The surface that this nanobody covers on an ACB domain-containing protein from Malassezia is built from helices and neighbouring loops, and mixes polar side chains with exposed hydrophobic ones. All structures and binding outcomes described here are computed, and none has been measured.

Target sequence: MSDAQFQKAVEIIRNLPKNSPAKVTQAQQLKFYSLYKQATEGDCNTQRPGMLDLTGRAKWDAWNKVKGMSGEQAKKEYVDTFFEVFEPLKDDAEFAKYFEEIKNVA

Starting nanobody: QVQLQESGGGLVQPGGSLRLSCAASGDISSFFLMGWYRQSPGKQRELVATITSDGITAHVYSVKGRFTISRENAKNAWYLQMNSLKPEDTGVYYCHAGNFLFYKSWGQGTQVTVSS

Predicted complex (target, then binder):
């Protein structure tokens, strides 16, 4: 398992083009978020956000659900999730390039 | 990227009503939270009301009972019905939408003025 593969996947998601054909569902977005937080910060150790912060509460709940997962496992699952979510775009020129970029870092 | 356009602002007397509209151009199916913020002269932009993709609403205390946020999925739009308007509600109102990752979008604002 390569930390470089994790970092590349994060970079790609952060910089997806505005008119990208990729459509990431809310559930998939929360999965990426929770695995990113678990990989980079470990177990959820903050207070649940207040009632008006609806986005923050959903994010916190997703992060708290992966409590106990190792950082190494979270990085692996993040990369696996990337390939699962974007599999329908594997033949798109841009996404084929992203897949090769992730696979080729060591 | 989703582009947001506000409409419905204007000048109204105290006690009056206005309905703000936010129309989205583009696919908002991946966004979780849509909402309205306002900025009064000399103050920071503040939250007014929010609505989730599944219809859960939240309103700040100062507008609860007077303002109602709603959405119309068929039109890619959400609304702020503002009743019993007060001079302190004067400001520029912005619509906002965001997802759980790094994407968010703001409108350019619409002026609401409550004055005699």
């Amino acid at each position: 398992m390569s930390d470089a593969q994790f970092q590349k996947a994060v970079e790609i998601i952060r910089n997806l083009p505005k008119n990208s054909p990729a459509k990431v569902t809310q559930a998939q977005q929360l999965k990426f978020y929770s695995l990113y937080k678990q990989a980079t910060e470990g177990d959820c150790n903050t207070q649940r956000p207040g009632m008006l912060d609806l986005t923050g509460r959903a994010k916190w709940d997703a992060w708290n659900k992966v409590k106990g997962m190792s950082g190494e496992q979270a990085k692996k699952e993040y990369v696996d999730t990337f390939f699962e979510v974007f599999e329908p775009l594997k033949d798109d020129a841009e996404f084929a390039k992203y897949f090769e970029e992730i696979k080729n870092v060591a | 990227q989703v582009q947001l356009q506000e409409s419905g602002g204007g000048l109204v007397q105290p006690g009056g009503s206005l309905r703000l509209s936010c129309a989205a151009s583009g696919d908002i199916s991946s966004f979780f939270l849509m909402g309205w913020y306002r900025q009064s002269p000399g103050k920071q932009r503040e939250l007014v009301a929010t609505i989730t993709s599944d219809g859960i609403t939240a309103h700040v205390y100062s507008v609860k009972g007077r303002f109602t946020i709603s959405r119309e999925n068929a039109k890619n739009a959400w609304y702020l019905q503002m009743n019993s308007l007060k001079p302190e509600d004067t400001g520029v109102y912005y619509c906002h939408a965001g997802n759980f990752l790094f994407y968010k979008s703001w409108g350019q604002g619409t002026q609401v003025t409550v004055s005699s």

Residues are numbered sequentially along each chain, without antibody-specific numbering. Those of the target are always marked as such, and all others belong to the binder. At the start, CDR1 lies against target Gln26, Gln29 and Leu54, CDR2 meets target Gln26 and Leu54, and CDR3 spans the helices bearing target Gln29 and Thr55. Each mutant is made from, and compared with, the current lead, which is initially the starting nanobody.

Thr52→Phe with Phe100→Leu gives a far poorer predicted binder. Beforehand, Thr52 in CDR2 rests on target Leu54, while Phe100 in CDR3 lies across target Gln26, Gln29, Leu30, Thr55, Ala58 and Lys59. The mutant cannot be placed reliably on the target. Added bulk in CDR2 or the loss of a broad aromatic face could each be responsible.

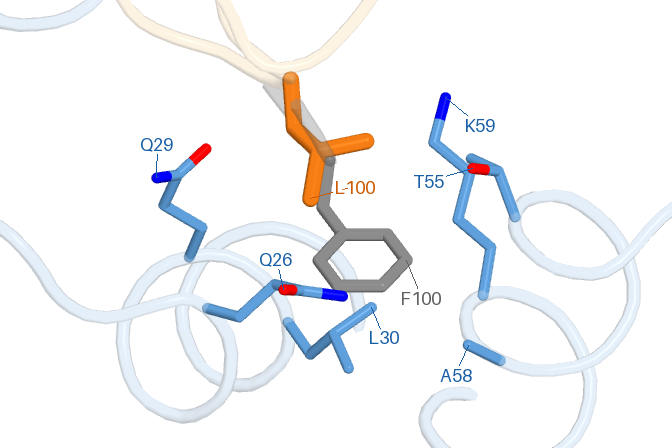
Phe100→Leu beside target Gln26, Gln29, Leu30, Thr55, Ala58 and Lys59, with the old side chain gray, the new one orange and target residues blue, as in all close-ups. In every panel, a dashed line is a polar contact in that particular model; the text counts only contacts that most of the models share.

Leu33→Ser, in CDR1, outperforms the starting design in silico and becomes the current lead. Leucine leans on target Leu54, whereas serine donates or accepts a hydrogen bond with target Thr55, and Thr50 now contacts target Leu54. A small polar side chain may suit the neighbouring threonine while letting CDR2 settle against the leucine.

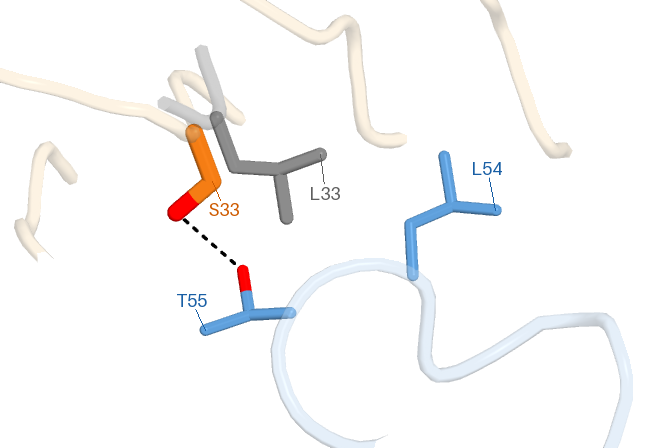
Leu33→Ser with target Leu54 and Thr55.

Ser30→Leu leaves predicted binding essentially unchanged, and the lead stays. Ser30 in CDR1 forms a backbone hydrogen bond to target Gln29, while leucine only grazes target Lys18, Lys23 and Gln29. These polar neighbours probably offer little to a hydrophobic side chain, and the bond appears dispensable.

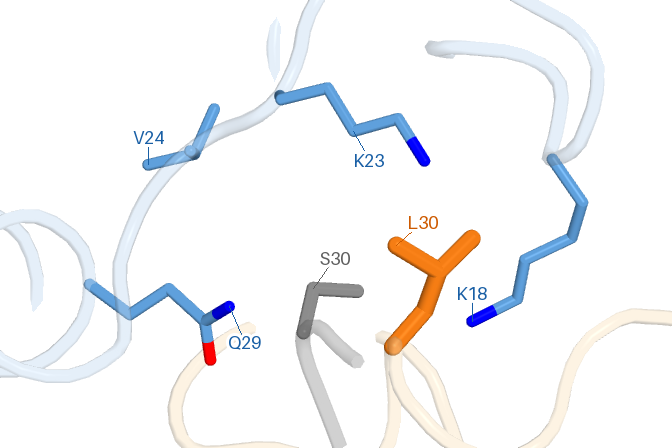
Ser30→Leu near target Lys18, Lys23, Val24 and Gln29.

With Ala58→Asp, the mutant underperforms severely in silico. The alanine methyl in CDR2 sits against target Leu52 and Leu54, and with aspartate no dependable complex emerges. A likely reason is that a larger, charged side chain fits badly against two leucines, which cannot replace the water a carboxylate would give up.

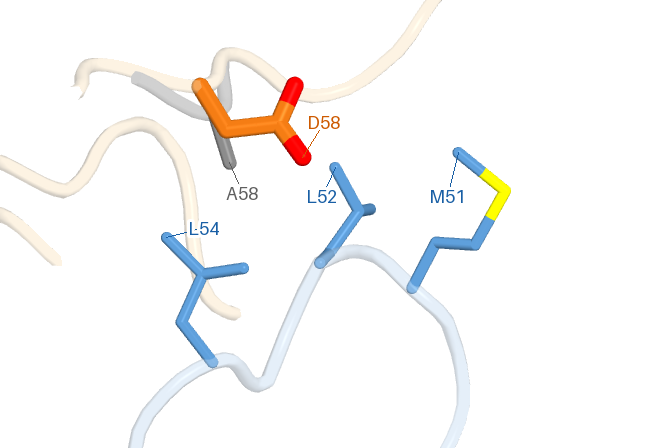
Ala58→Asp beside target Met51, Leu52 and Leu54.

Combining Ser30→Asn and Phe100→Tyr yields a poorer predicted binder. Asparagine preserves the backbone bond to target Gln29. Tyrosine keeps the contacts of phenylalanine and adds a hydrogen bond to target Gln26, but Ser53 loses its own bond to that residue, and Phe32 shifts from target Thr55 toward target Thr25 and Gln29. This mutant cannot separate the two mutations.

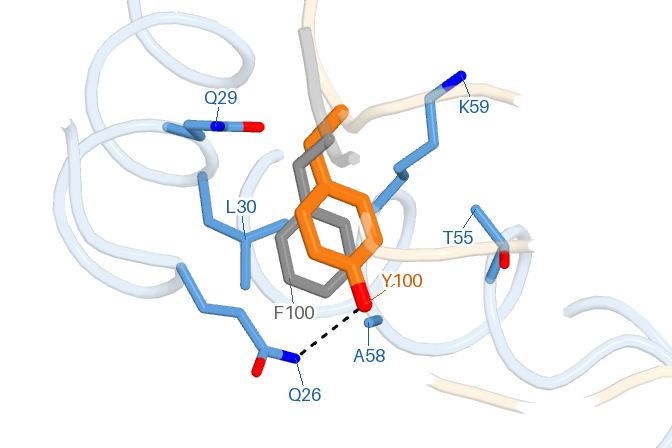
Phe100→Tyr among target Gln26, Gln29, Leu30, Thr55, Ala58 and Lys59.

Phe100→Tyr on its own also underperforms the current lead in silico. Tyrosine again bonds to target Gln26, and Phe32 again leaves target Thr55. Ser30 loses its backbone bond to target Gln29, while new contacts appear elsewhere, including Val60 with target Leu52. The hydroxyl seems to disturb the adjacent CDR1 packing by more than its hydrogen bond repays.

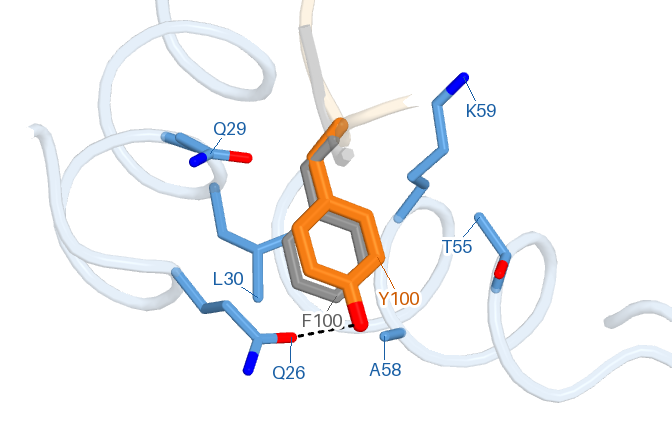
The single mutation Phe100→Tyr with target Gln26, Gln29, Leu30, Thr55, Ala58 and Lys59.

Phe32→Pro together with Tyr103→Arg makes a much poorer predicted binder. In the lead, Phe32 covers target Gln26, Leu54 and Thr55, and Tyr103 in CDR3 lies along target Lys18. The mutant has no trustworthy binding geometry. Proline removes a ring and restricts the CDR1 backbone, and arginine brings positive charge toward a lysine, so either could contribute.

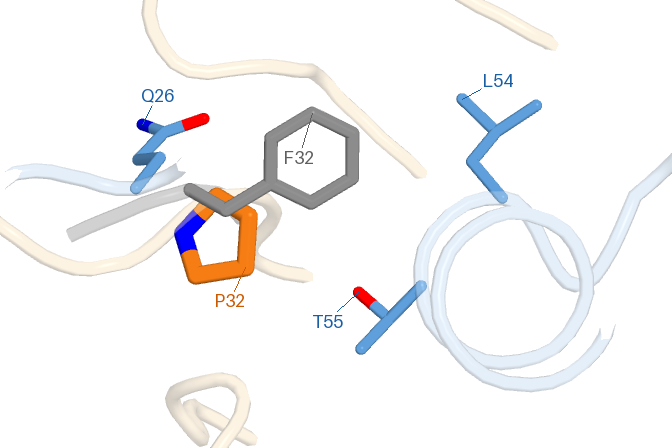
Phe32→Pro beside target Gln26, Leu54 and Thr55.

The mutant carrying Ser33→Phe and Leu101→Phe underperforms in silico. Phe33 trades the hydrogen bond with target Thr55 for simple packing. In CDR3, Leu101 touches only target Gln29, whereas Phe101 also reaches target Ile13, Val24 and Phe32. The wider hydrophobic contact brings no net benefit, perhaps because position 33 is again bulky, although neither mutation is tested alone.

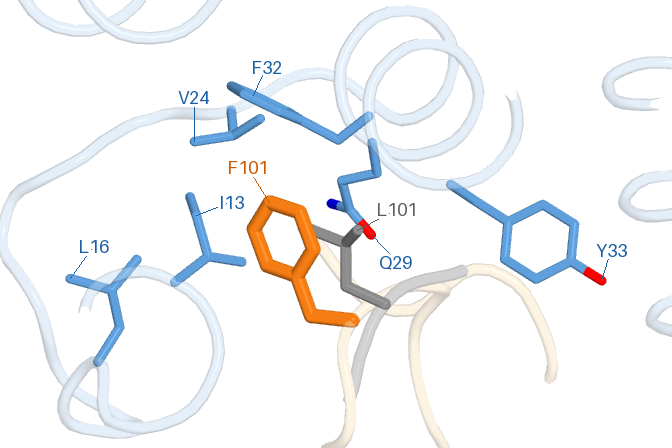
Leu101→Phe among target Ile13, Leu16, Val24, Gln29, Phe32 and Tyr33.

A poorer predicted binder results from Ser53→Arg with Phe100→Met. Ser53 in CDR2 hydrogen-bonds to target Gln26, but arginine finds no lasting partner. Methionine retains target Gln29, Leu30 and Ala58 while giving up target Gln26, Thr55 and Lys59. Thr50 also leaves target Leu54. Both mutations thin the contacts around target Gln26, which may outweigh new ones from Leu47 and Val60 to target Leu52.

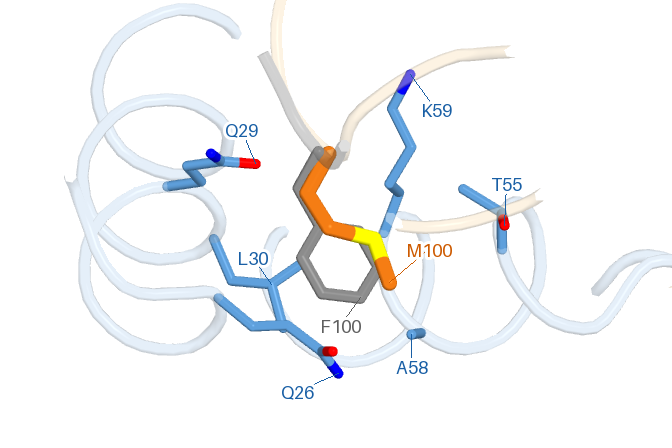
Phe100→Met with target Gln26, Gln29, Leu30, Thr55, Ala58 and Lys59.

Thr52→Val plus Leu101→Ile produces a better predicted binder, and both are carried forward. Valine keeps the contact with target Leu54, replacing a hydroxyl with a methyl that should suit a leucine neighbour. Isoleucine extends from target Gln29 to target Phe32 and Tyr33 and gains a backbone hydrogen bond to that glutamine, while Ser30 loses one. Phe102 moves from target Arg14 to target Leu16 and Val24. Improved hydrophobic fit at either mutated site could explain the gain.

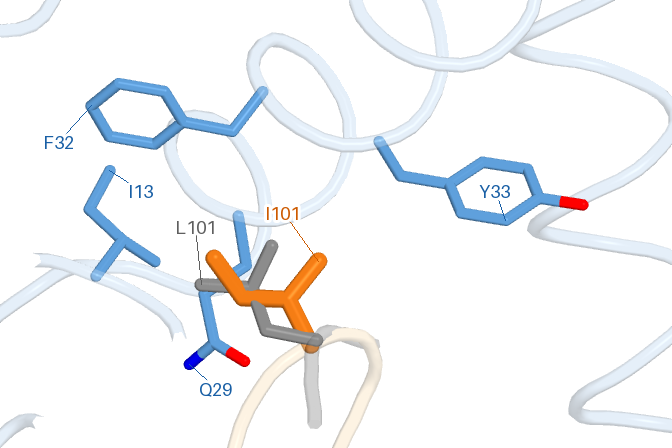
Leu101→Ile beside target Ile13, Gln29, Phe32 and Tyr33.

Ala58→Tyr underperforms the current lead by a wide margin in silico. Alanine still nestles against target Leu52 and Leu54, but the tyrosine mutant cannot be positioned with confidence. Since a large, uncharged ring fares as badly as aspartate, limited room is a plausible explanation for both.

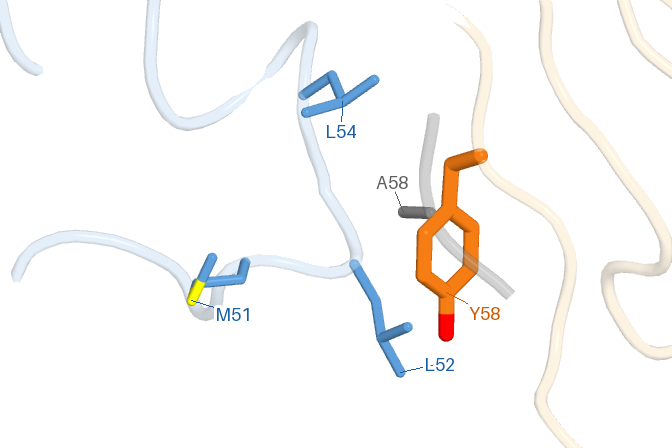
Ala58→Tyr next to target Met51, Leu52 and Leu54.

Pairing Thr50→Ser with Ile101→Lys gives a far poorer predicted binder, with no reliable model of the complex. Serine lacks the methyl of Thr50, a residue that contacts target Leu54. Lysine introduces charge where isoleucine meets the rings of target Phe32 and Tyr33. Both mutations reduce hydrophobic character at the interface, and their shares of the loss are unknown.

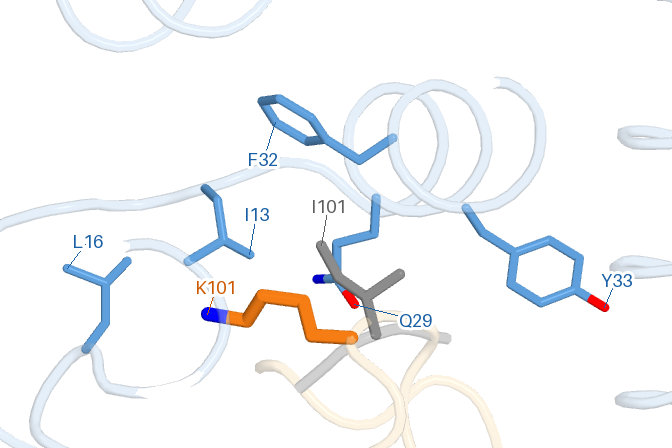
Ile101→Lys near target Ile13, Leu16, Gln29, Phe32 and Tyr33.

Ile56→Thr and Phe102→Leu together outperform the current lead in silico, and this mutant replaces it. In CDR2, isoleucine only brushes target Leu54, whereas the smaller threonine sits against it. In CDR3, phenylalanine contacts target Ile13, Leu16, Val24 and Gln29, while leucine keeps target Val24 and forms a backbone hydrogen bond to target Gln29. Smaller side chains may let the loops seat more closely, but the credit cannot be divided.

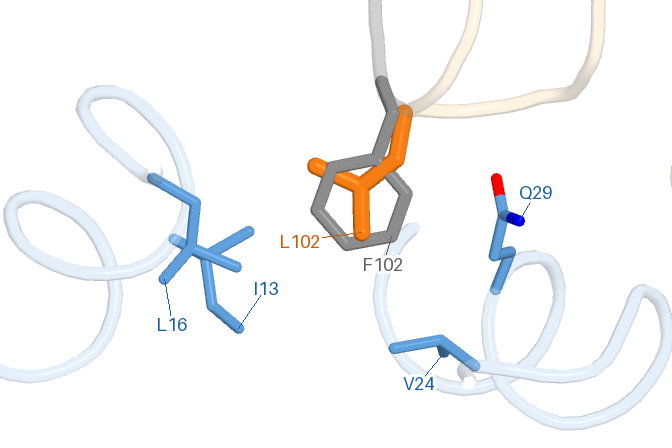
Phe102→Leu with target Ile13, Leu16, Val24 and Gln29.

After Phe100→Gly, the design is a much poorer predicted binder and adopts no convincing position on the target. Glycine removes the whole ring that bridges target Gln26, Gln29 and Leu30 to target Thr55, Ala58 and Lys59, and it probably loosens CDR3 as well. This single mutation supports a role for Phe100 as a central anchor.

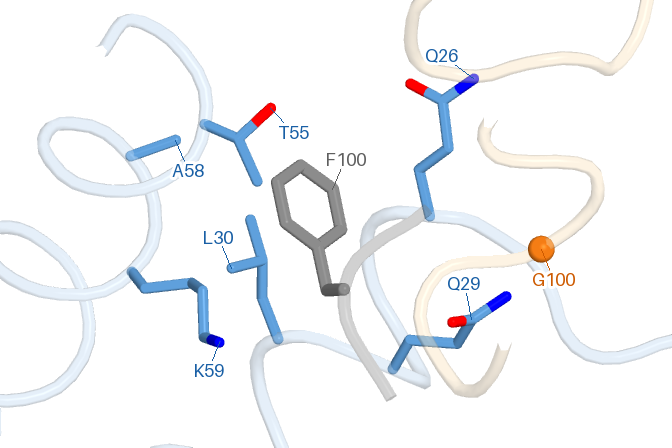
Phe100→Gly, laid onto the earlier design's pose, with target Gln26, Gln29, Leu30, Thr55, Ala58 and Lys59.

Ile101→Leu with Tyr103→Met underperforms heavily in silico. Leucine contacts target Ile13 and Gln29 but loses target Phe32, Tyr33 and the backbone bond to the glutamine. Tyr103, which in this lead rests on target Gln29 and hydrogen-bonds to the backbone of target Ala22 and Val24, gives way to a methionine with no persistent contact. Leu102 also leaves target Val24, suggesting that this whole stretch of CDR3 is unsettled.

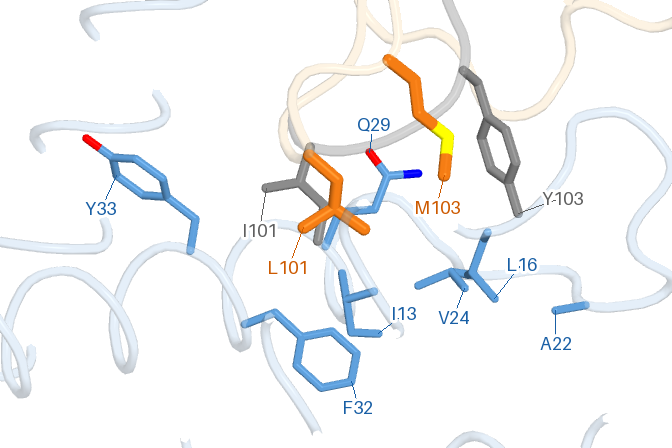
Ile101→Leu and Tyr103→Met among target Ile13, Leu16, Ala22, Val24, Gln29, Phe32 and Tyr33.

The double mutant with Phe32→Trp and Ser33→Asn is a poorer predicted binder. Tryptophan keeps target Gln26 and Thr55, reaches target Ala58 and adds a hydrogen bond to the threonine. Asparagine, like serine in this lead, hardly reaches target Thr55. Phe100 even gains a backbone bond to target Lys59, so the contacts do not explain the decline.

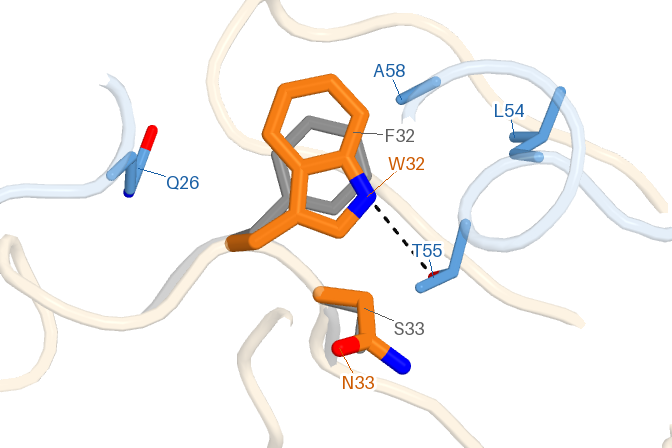
Phe32→Trp and Ser33→Asn beside target Gln26, Leu54, Thr55 and Ala58.

Asn99→Gln, in CDR3, outperforms the current lead in silico and is retained. Asparagine merely lies against target Gln29, whereas glutamine hydrogen-bonds to it, presumably because one more methylene brings the amide within reach. Ser29 gains a backbone bond to target Gln26 and Phe32 picks up target Ala58, although Leu47 loses its contact with target Leu52.

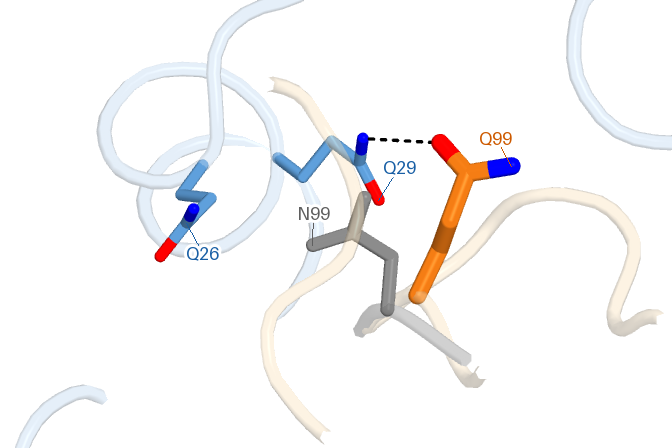
Asn99→Gln with target Gln26 and Gln29.

Thr56→Phe makes a far poorer predicted binder. Both side chains contact target Leu54, and Leu47 regains target Leu52, but Ser29 loses its backbone bond to target Gln26. The ring may shift the binder as a whole, though these modest contact changes do not fully account for so large a drop.

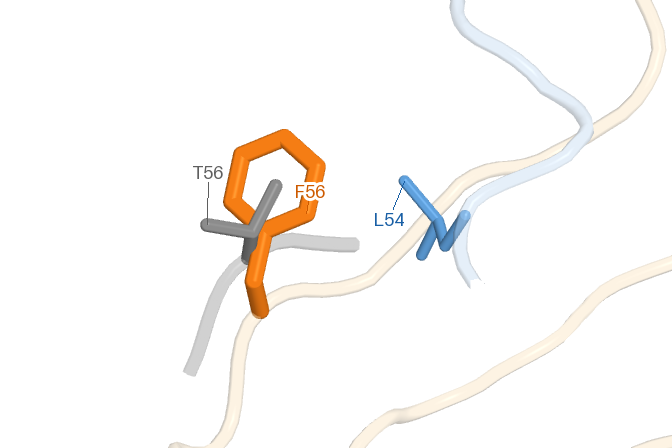
Thr56→Phe beside target Leu54.

The Leu102→Thr mutant substantially underperforms in silico. Leucine lies against target Val24 and Gln29, while threonine holds no consistent contact. Gln99 and Ile101 both lose their hydrogen bonds to target Gln29, although Ser33 regains one to target Thr55. A hydrophobic side chain with enough reach seems to hold CDR3 where its neighbours can engage the glutamine.

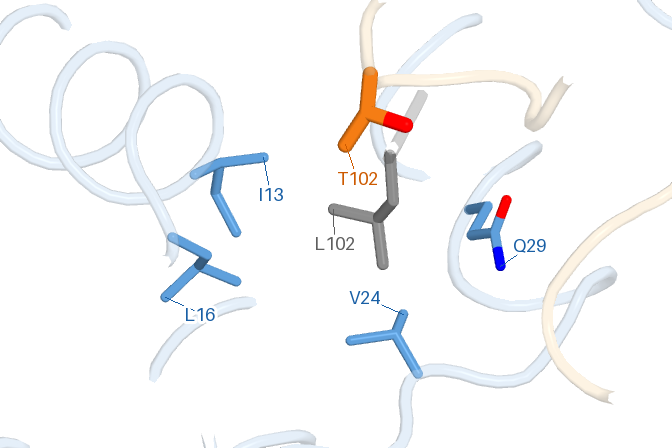
Leu102→Thr near target Ile13, Leu16, Val24 and Gln29.

The best design overall is the lead established by Asn99→Gln, which also carries Leu33→Ser, Thr52→Val, Ile56→Thr, Leu101→Ile and Phe102→Leu. It is a far better predicted binder than the starting nanobody, and its interface is modelled with confidence.

Final nanobody: QVQLQESGGGLVQPGGSLRLSCAASGDISSFFSMGWYRQSPGKQRELVATIVSDGTTAHVYSVKGRFTISRENAKNAWYLQMNSLKPEDTGVYYCHAGQFILYKSWGQGTQVTVSS

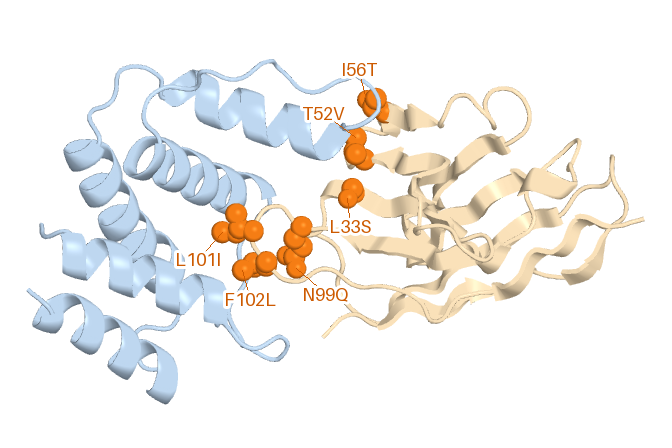
The whole final complex, with the target pale blue, the binder pale orange and side chains that differ from the start as orange spheres.

On this target, the predictions favor a CDR3 anchored by phenylalanine at position 100 and gathered around target Gln29. They prefer glutamine at 99 for its hydrogen bond, isoleucine at 101 against target Phe32 and Tyr33, and leucine at 102 against target Val24. Around target Leu52 and Leu54 they favor compact, uncharged residues in CDR2, namely Thr50, Val52, Thr56 and Ala58, with a small serine at 33 in CDR1. Phe32 and Ser53, which engage target Gln26, and Tyr103 also appear worth keeping, although they are changed only in double mutants. Position 30 is more tolerant.

The predictions disfavor aromatic bulk at 56 or 58, aspartate at 58, a short polar residue at 102, and either removing the ring at 100 or adding a hydroxyl to it. Extra contacts alone are an unreliable guide, since the favored side chains seem to be those that fit while preserving their neighbours' hold on target Gln26, Gln29 and Leu54.